Mutating a nanobody against an FCP1 homology domain-containing protein

The target is an FCP1 homology domain-containing protein from candidate division WWE3 bacterium RIFCSPLOWO2_01_FULL_39_13.

Target sequence, possibly a single domain of the protein: MEAPVYDKAKKTIAIDFDGVIHAYSKGWQEGVIYDEPVEGVIEALVKLSKDYKLVIYTTRVNTEYFPENDAQMLMIKNWLRRNLMDANIEVTDRKPPAIAYIDDRAIRFTNWPDMVKYFA

Starting nanobody, numbered sequentially rather than by an antibody scheme: QVQLVESGGGLVQPRGSLRLSCAASGFTFSKAIVSWYRQAPGKEREMVSTISASGRVTNYSDSVKGRFTISRDNAKNTVYLHMNSLKPEDTAVYYCNAVARKYNPWGQGTQVTVSS

Computed backbone of the complex, before any changes:
Amino acid sequence: MEAPVYDKAKKTIAIDFDGVIHAYSKGWQEGVIYDEPVEGVIEALVKLSKDYKLVIYTTRVNTEYFPENDAQMLMIKNWLRRNLMDANIEVTDRKPPAIAYIDDRAIRFTNWPDMVKYFA
Amino acid sequence: QVQLVESGGGLVQPRGSLRLSCAASGFTFSKAIVSWYRQAPGKEREMVSTISASGRVTNYSDSVKGRFTISRDNAKNTVYLHMNSLKPEDTAVYYCNAVARKYNPWGQGTQVTVSS
Repeated sequence: MEAPVYDKAKKTIAIDFDGVIHAYSKGWQEGVIYDEPVEGVIEALVKLSKDYKLVIYTTRVNTEYFPENDAQMLMIKNWLRRNLMDANIEVTDRKPPAIAYIDDRAIRFTNWPDMVKYFA
Repeated sequence: QVQLVESGGGLVQPRGSLRLSCAASGFTFSKAIVSWYRQAPGKEREMVSTISASGRVTNYSDSVKGRFTISRDNAKNTVYLHMNSLKPEDTAVYYCNAVARKYNPWGQGTQVTVSS
């Protein structure tokens, strides 16, 4: 009996939406997604998706913090489709297991004295 | 049934004006973000304008900014696109799209033709 051939699951990269994929130059505007893609992001996501599973990890879809955004999941997917991106990409407000998190508000951890210095 | 119906398209002279309407039924319209899109022959569909559920936030593509105005009347379940200073480049089928919690309907479109 031969063992089945399995494709290995792609490793996951979690990517923020506002400020990372969506330029978000005016901040929150009542849930409207009003801006262009960040420069280079379309080409970058195509390249990364060849070897990685991409997940959009964003507070935009968290209805407890943004009550006017109860349709935000669909708005993101519609915006992705309009900009010729993969609209089937997973979107979540829950931290996914991932090898990396790409976020414009993230700080790469090094050590606690350095983290404290970032906020001094 | 969840439905969007566009109306108000037609033939118009350059520099003329039109008002498009998008009438909604079958879902909670007052909670939906609504956008107008357009598609010219041989071109991809592009966003024209978006309006928030309250009507307080609007957005426009650069190509229509200053000439088009989006508005809504939640009591009538309708969104409007007031198009002024029309150009031949504005010739397209215009579609409305609503984003609500469970629904993302599209209308069937209304033709706008700006003759030179």

Nothing here was measured: every structure and every effect on binding comes from a computer prediction.

The first step is S52N, and predicted binding goes down sharply. In the parent, which for now is the starting design, S52 sits in the nanobody's CDR2 loop and makes a hydrogen bond to E30, in a loop of the target. With asparagine there, the nanobody cannot be placed on the target with confidence. Asparagine can donate hydrogen bonds too, but it is bulkier and holds its donor farther from the backbone, so the trouble may be one of fit. The starting design remains the parent.

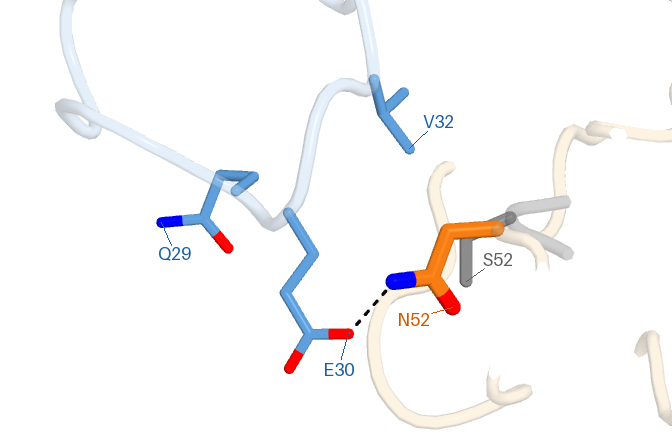
S52N near target residues Q29, E30 and V32, with the old side chain in gray, the new one in orange and the target's residues in blue. In every panel, a dashed line is a polar contact in that particular model; only those that persist from model to model count as bonds in the text.

When V57I is introduced into the parent, predicted binding is essentially unchanged. V57, also in CDR2, rests against Q29, E30 and V32 of the same target loop, and isoleucine touches the same residues. It keeps valine's branch at the beta carbon and adds a methyl group, which apparently finds room but nothing useful to do. The parent keeps valine.

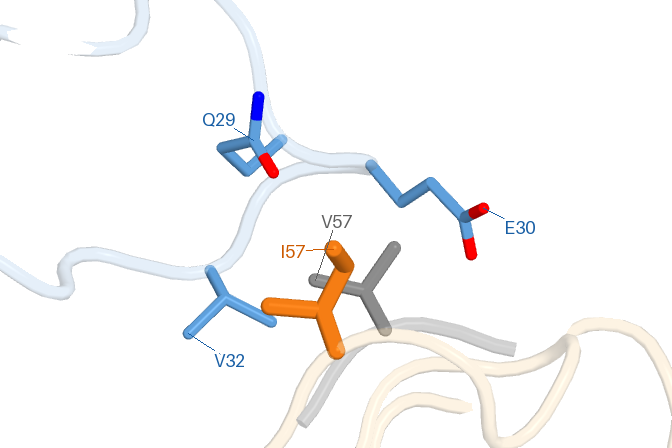
V57I beside target residues Q29, E30 and V32.

S52K pushes predicted binding far downward. On paper, trading serine's hydrogen bond to target E30 for a salt bridge looks attractive, yet the lysine variant has no reliable bound arrangement. An opposite charge helps only if the side chain can put it in the right place, and lysine is probably too long for a spot that serine already reaches. The mutation is dropped.

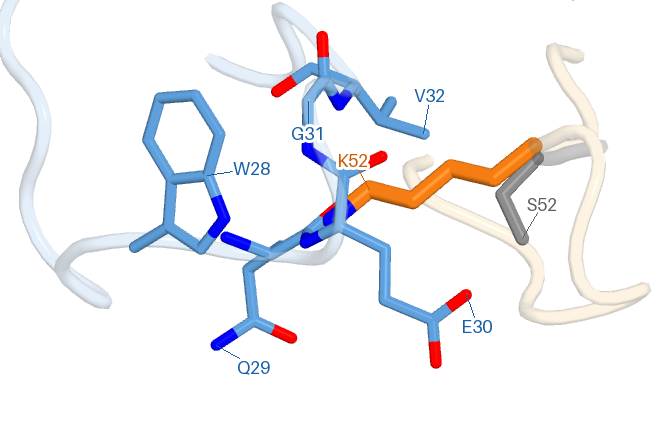
S52K, with the variant laid onto the parent's pose, near target residues W28, Q29, E30, G31 and V32.

Next comes N104Q, which leaves predicted affinity about as it is. N104, in the nanobody's CDR3, only grazes L74 and N78 on a target helix. Glutamine carries the same amide on a chain one carbon longer and settles against L74. That extra packing brings no evident benefit, and asparagine stays.

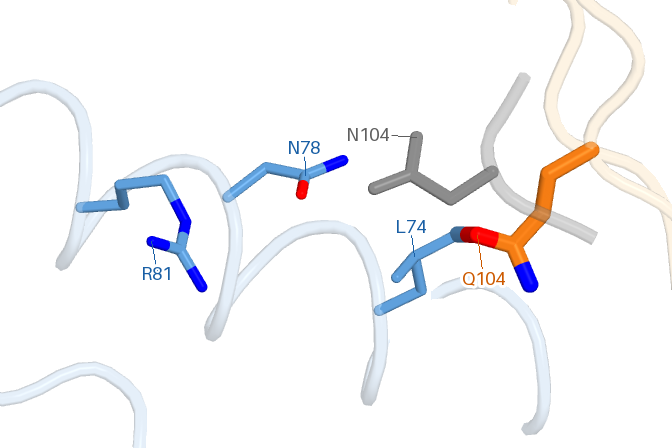
N104Q alongside target residues L74, N78 and R81.

With S52E, predicted binding drops steeply. Serine's hydroxyl, which donates a hydrogen bond to target E30, gives way to a carboxylate that normally cannot donate one and would repel E30. No trustworthy pose emerges. Repulsion may contribute, but neutral asparagine and positive lysine fare badly too, so greater size is the simpler shared explanation. S52 is retained.

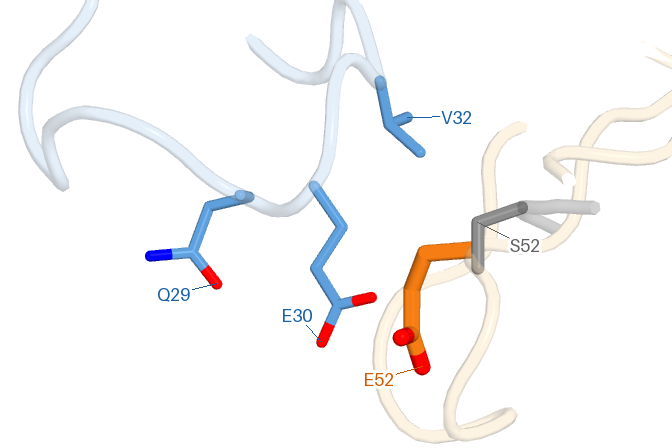
S52E near target residues Q29, E30 and V32.

Introducing A100L into the parent leaves modelled binding much the same. A100, in CDR3, brushes the target's A71 and L74. A larger hydrophobic residue might seem a way to build on that, but leucine makes no consistent contact with the target. Nearby, the nanobody's K102 comes to lie against target D70, without any net gain. The parent is unchanged.

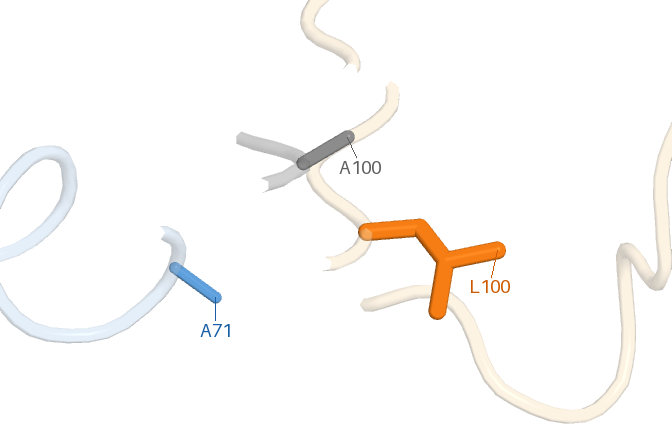
A100L shown with target residue A71.

V99T moves predicted binding essentially nowhere. V99 of CDR3 sits on a hydrophobic patch of the target helix formed by A71, L74 and M75. Threonine has nearly the same shape, with a hydroxyl replacing one methyl, and it keeps A71 and M75 while letting go of L74. In this parent, the patch seems to tolerate a little polarity without rewarding it. Valine stays.

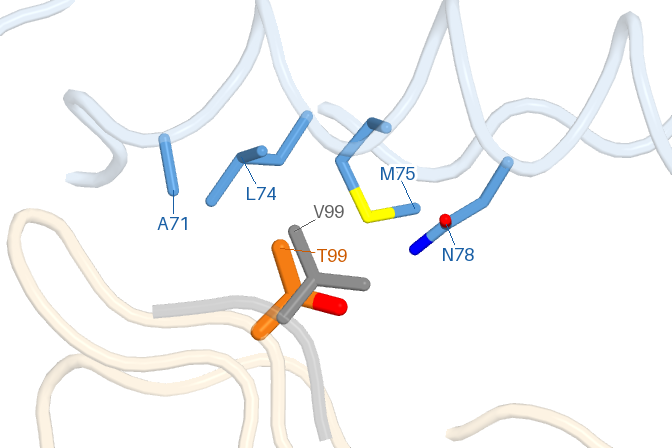
V99T against target residues A71, L74, M75 and N78.

V99M likewise leaves the expected affinity about where it was. Methionine is longer than valine, unbranched and flexible. It also touches target A71 and M75 but not L74, and the nanobody shifts its position on the target. The complex may be making room for the longer chain by moving, with no advantage to show for it. This mutation is not kept either.

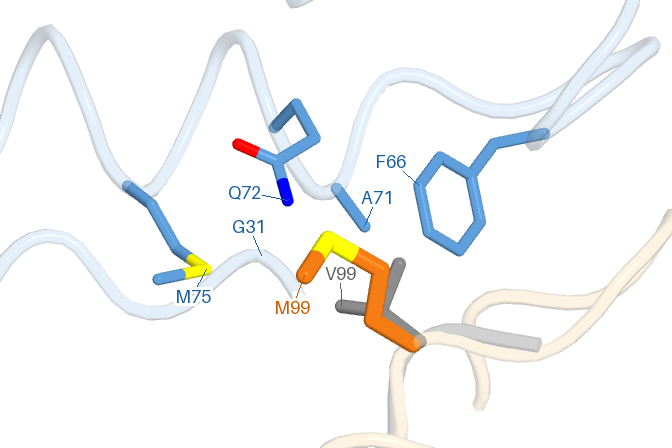
V99M, with the parent laid onto the new pose, near target residues G31, F66, A71, Q72 and M75.

For A53R, predicted binding goes up. A53 lies in CDR2 and has no lasting contact with the target. Arginine reaches across to form a salt bridge with target D70 and a hydrogen bond to the backbone of target E68. Its long chain and positive guanidinium group suit this acidic stretch, and the gain probably comes from adding these interactions where there was none to give up. Notice that a long positive residue behaves very differently here than next door at position 52. The A53R design becomes the parent.

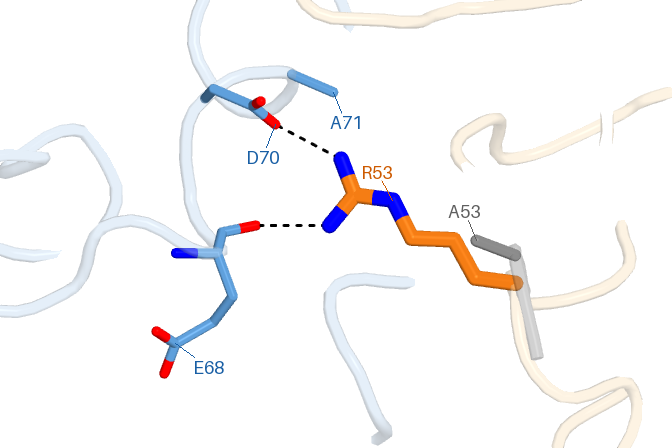
A53R with target residues E68, D70 and A71.

When R56S is added to this parent, predicted binding improves. R56, in CDR2, forms a salt bridge with target E30, and serine replaces it with a hydrogen bond to the same residue. Over in CDR3, the nanobody's N104 gains a hydrogen bond to target N78. An exposed salt bridge can be worth little once the costs of shedding water and immobilizing a long side chain are paid. The smaller residue may also let the nanobody seat itself better, which would account for the distant change. The parent now carries A53R+R56S.

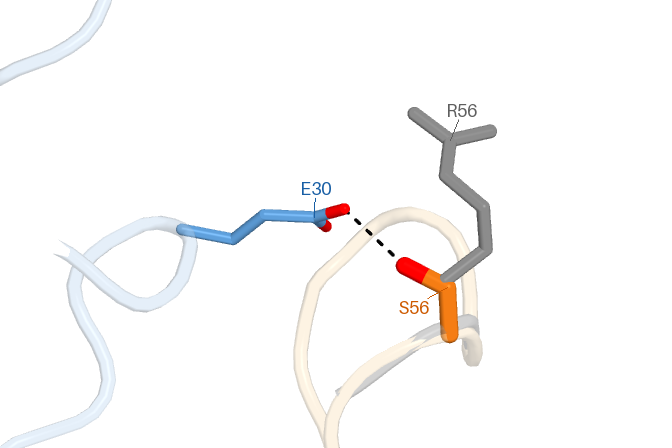
R56S next to target residue E30.

V99I sends predicted binding sharply downward. Isoleucine lies on target A71, L74 and M75 just as valine does, but the nanobody's N104 loses its hydrogen bond to target N78. Perhaps a side chain that is both larger and beta-branched nudges CDR3 out of place, whereas threonine adds no bulk and methionine can bend. Those two were tried in a parent without the N104 bond, however, so the comparison is imperfect. V99 is kept.

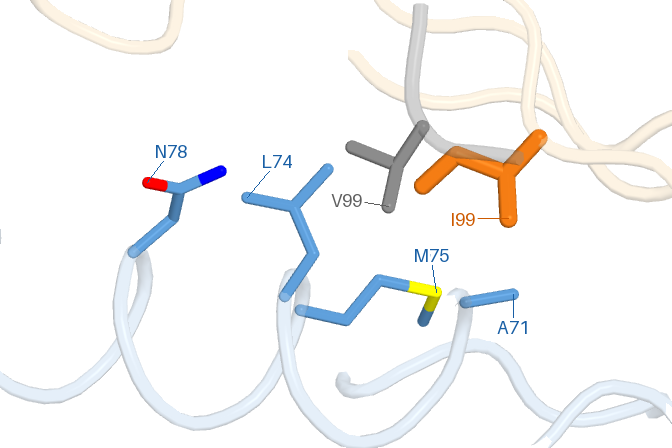
V99I against target residues A71, L74, M75 and N78.

A100T improves predicted affinity for the target. Like alanine, threonine makes only glancing contact with target A71 and L74. The changes are elsewhere: the nanobody's N97 gains a hydrogen bond to target N78, while its S56 loses the one to target E30. The contacts at position 100 do not explain the gain. A small beta-branched residue might favor a useful CDR3 shape in a way that leucine, in an earlier parent, did not. The mutation is carried forward, making the parent A53R+R56S+A100T.

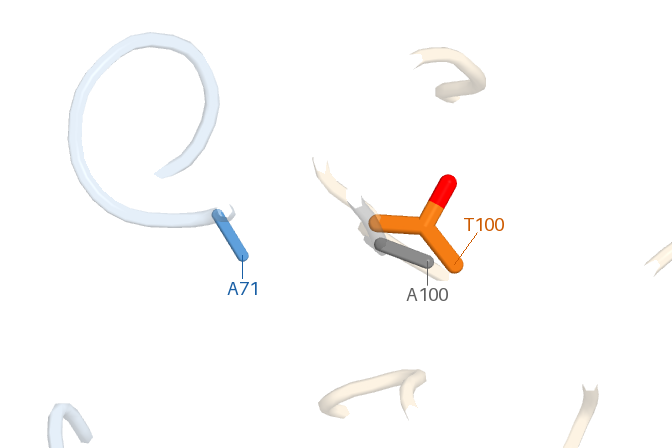
A100T shown with target residue A71.

With S52Q, predicted binding falls a long way. In the current parent, S52 both hydrogen bonds to target E30 and packs against it. Glutamine is neutral and can donate hydrogen bonds, yet the variant yields no dependable pose. As with asparagine, the right kind of chemistry on a larger side chain seems to be no substitute for serine. The parent stands.

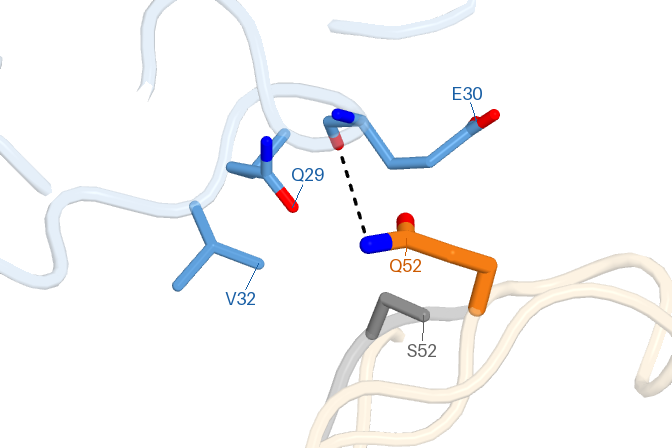
S52Q near target residues Q29, E30 and V32.

When N104R is introduced, modelled binding is greatly weakened. The parent's N104 now hydrogen bonds to target N78, and with arginine in its place the complex is no longer predicted with confidence. Arginine is much longer and would bring a positive charge toward target R81, either of which could be unfavorable. Glutamine, tolerated earlier, was a milder change that kept the neutral amide, and it was made before this bond had formed. Asparagine stays.

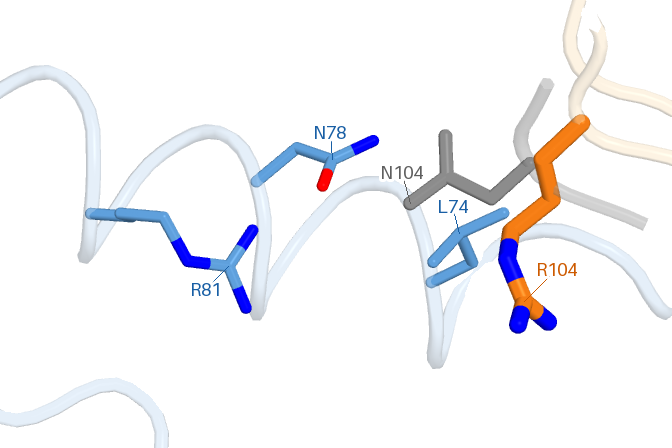
N104R alongside target residues L74, N78 and R81.

S52K, tried this time in the current parent, pushes predicted binding far down. Serine's hydrogen bond and packing with target E30 again give way to a variant with no credible pose. Removing the nearby arginine at nanobody position 56 has evidently not made lysine acceptable, which supports the idea of a space restriction at position 52 itself. The mutation is discarded.

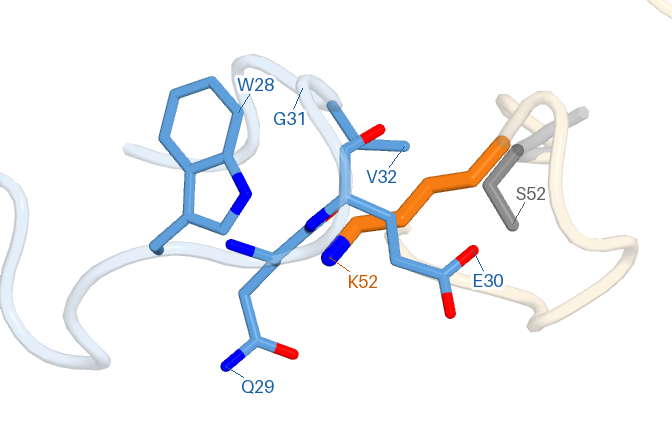
S52K, with the variant laid onto the current parent's pose, near target residues W28, Q29, E30, G31 and V32.

V57L substantially weakens the expected affinity. Valine lies along target Q29, E30 and V32, while the leucine variant cannot be positioned reliably. Leucine and the previously tolerated isoleucine are isomers, so size alone is an unlikely cause. Valine and isoleucine branch at the beta carbon and leucine one carbon farther out, which suggests that shape matters here, although the parent has also changed in between. V57 is retained.

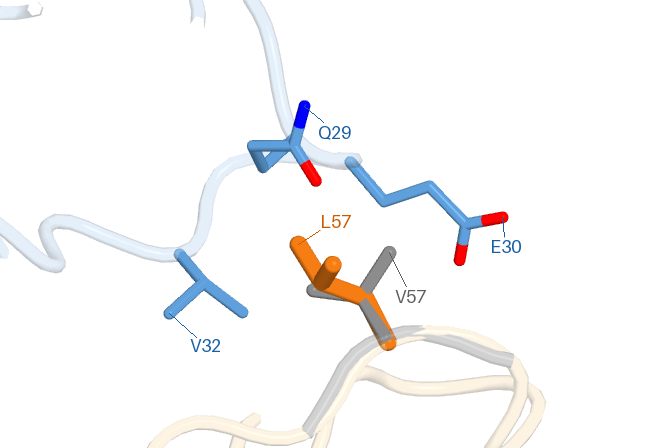
V57L, with the variant laid onto the parent's pose, beside target residues Q29, E30 and V32.

For I33T, predicted binding goes down markedly. I33, in CDR1, spans G31 in the target's loop and M75 on its helix. The shorter, more polar threonine keeps only M75. The nanobody's N97 also loses its hydrogen bond to target N78, and although its S56 regains the bond to target E30, that does not compensate. Isoleucine probably supplies nonpolar bulk that holds the nanobody against loop and helix together. The mutation is not adopted.

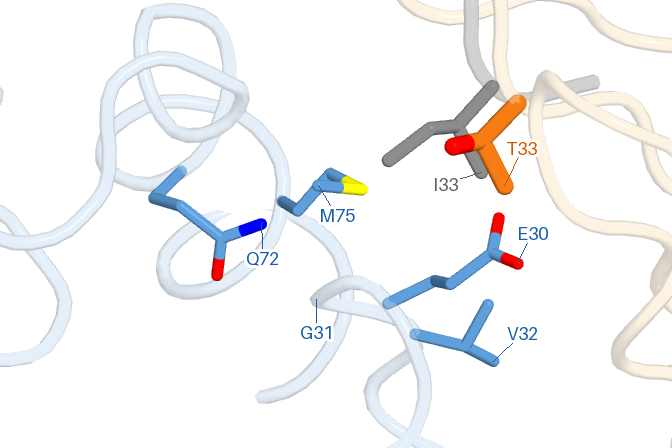
I33T among target residues E30, G31, V32, Q72 and M75.

The best design overall is therefore A53R+R56S+A100T. It has a confidently modelled interface and is predicted to bind far better than the starting nanobody.

Final sequence: QVQLVESGGGLVQPRGSLRLSCAASGFTFSKAIVSWYRQAPGKEREMVSTISRSGSVTNYSDSVKGRFTISRDNAKNTVYLHMNSLKPEDTAVYYCNAVTRKYNPWGQGTQVTVSS

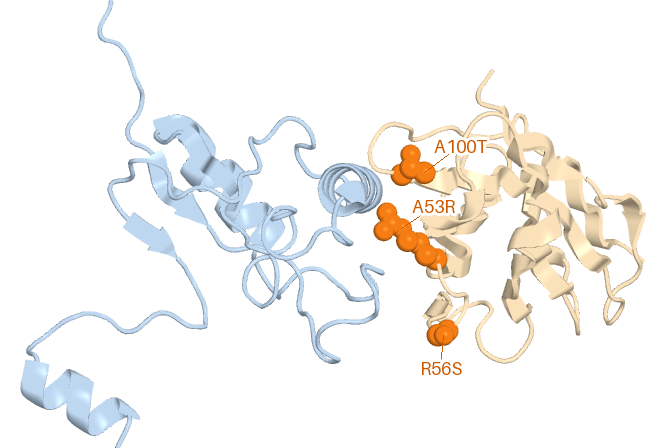
The whole final complex, with the target in pale blue, the nanobody in pale orange and the side chains that differ from the start as orange spheres.

Along the target's loop from Q29 to Y34, the predictions favor compact, closely fitting side chains. The nanobody's S52 and S54 hydrogen bond to target E30, and every larger residue tried at 52 is strongly disfavored, whatever its charge. Position 56 does better with serine than arginine, even though its own bond to E30 comes and goes. Position 57 suits valine, tolerates isoleucine and rejects leucine. The place that rewards a long positive side chain is 53, where arginine reaches target D70 and the E68 backbone.

On the target's helix, the predictions favor isoleucine at nanobody position 33, bridging target M75 and G31, and valine at 99, lying on target L74 and M75. Threonine is preferred to alanine at 100, apparently for indirect reasons. The nanobody's N97 and N104 offer neutral amides to target N78, and these hydrogen bonds appear with predicted gains and disappear with predicted losses. The rest of the interface is untested by mutation: the nanobody's Y37 and M47 meet target R82, its T50 meets V32, its N59 meets Y34 and its R101 meets D70. The changes to avoid are added bulk at 52, leucine at 57, isoleucine at 99, arginine at 104 and a shorter, polar residue such as threonine at 33.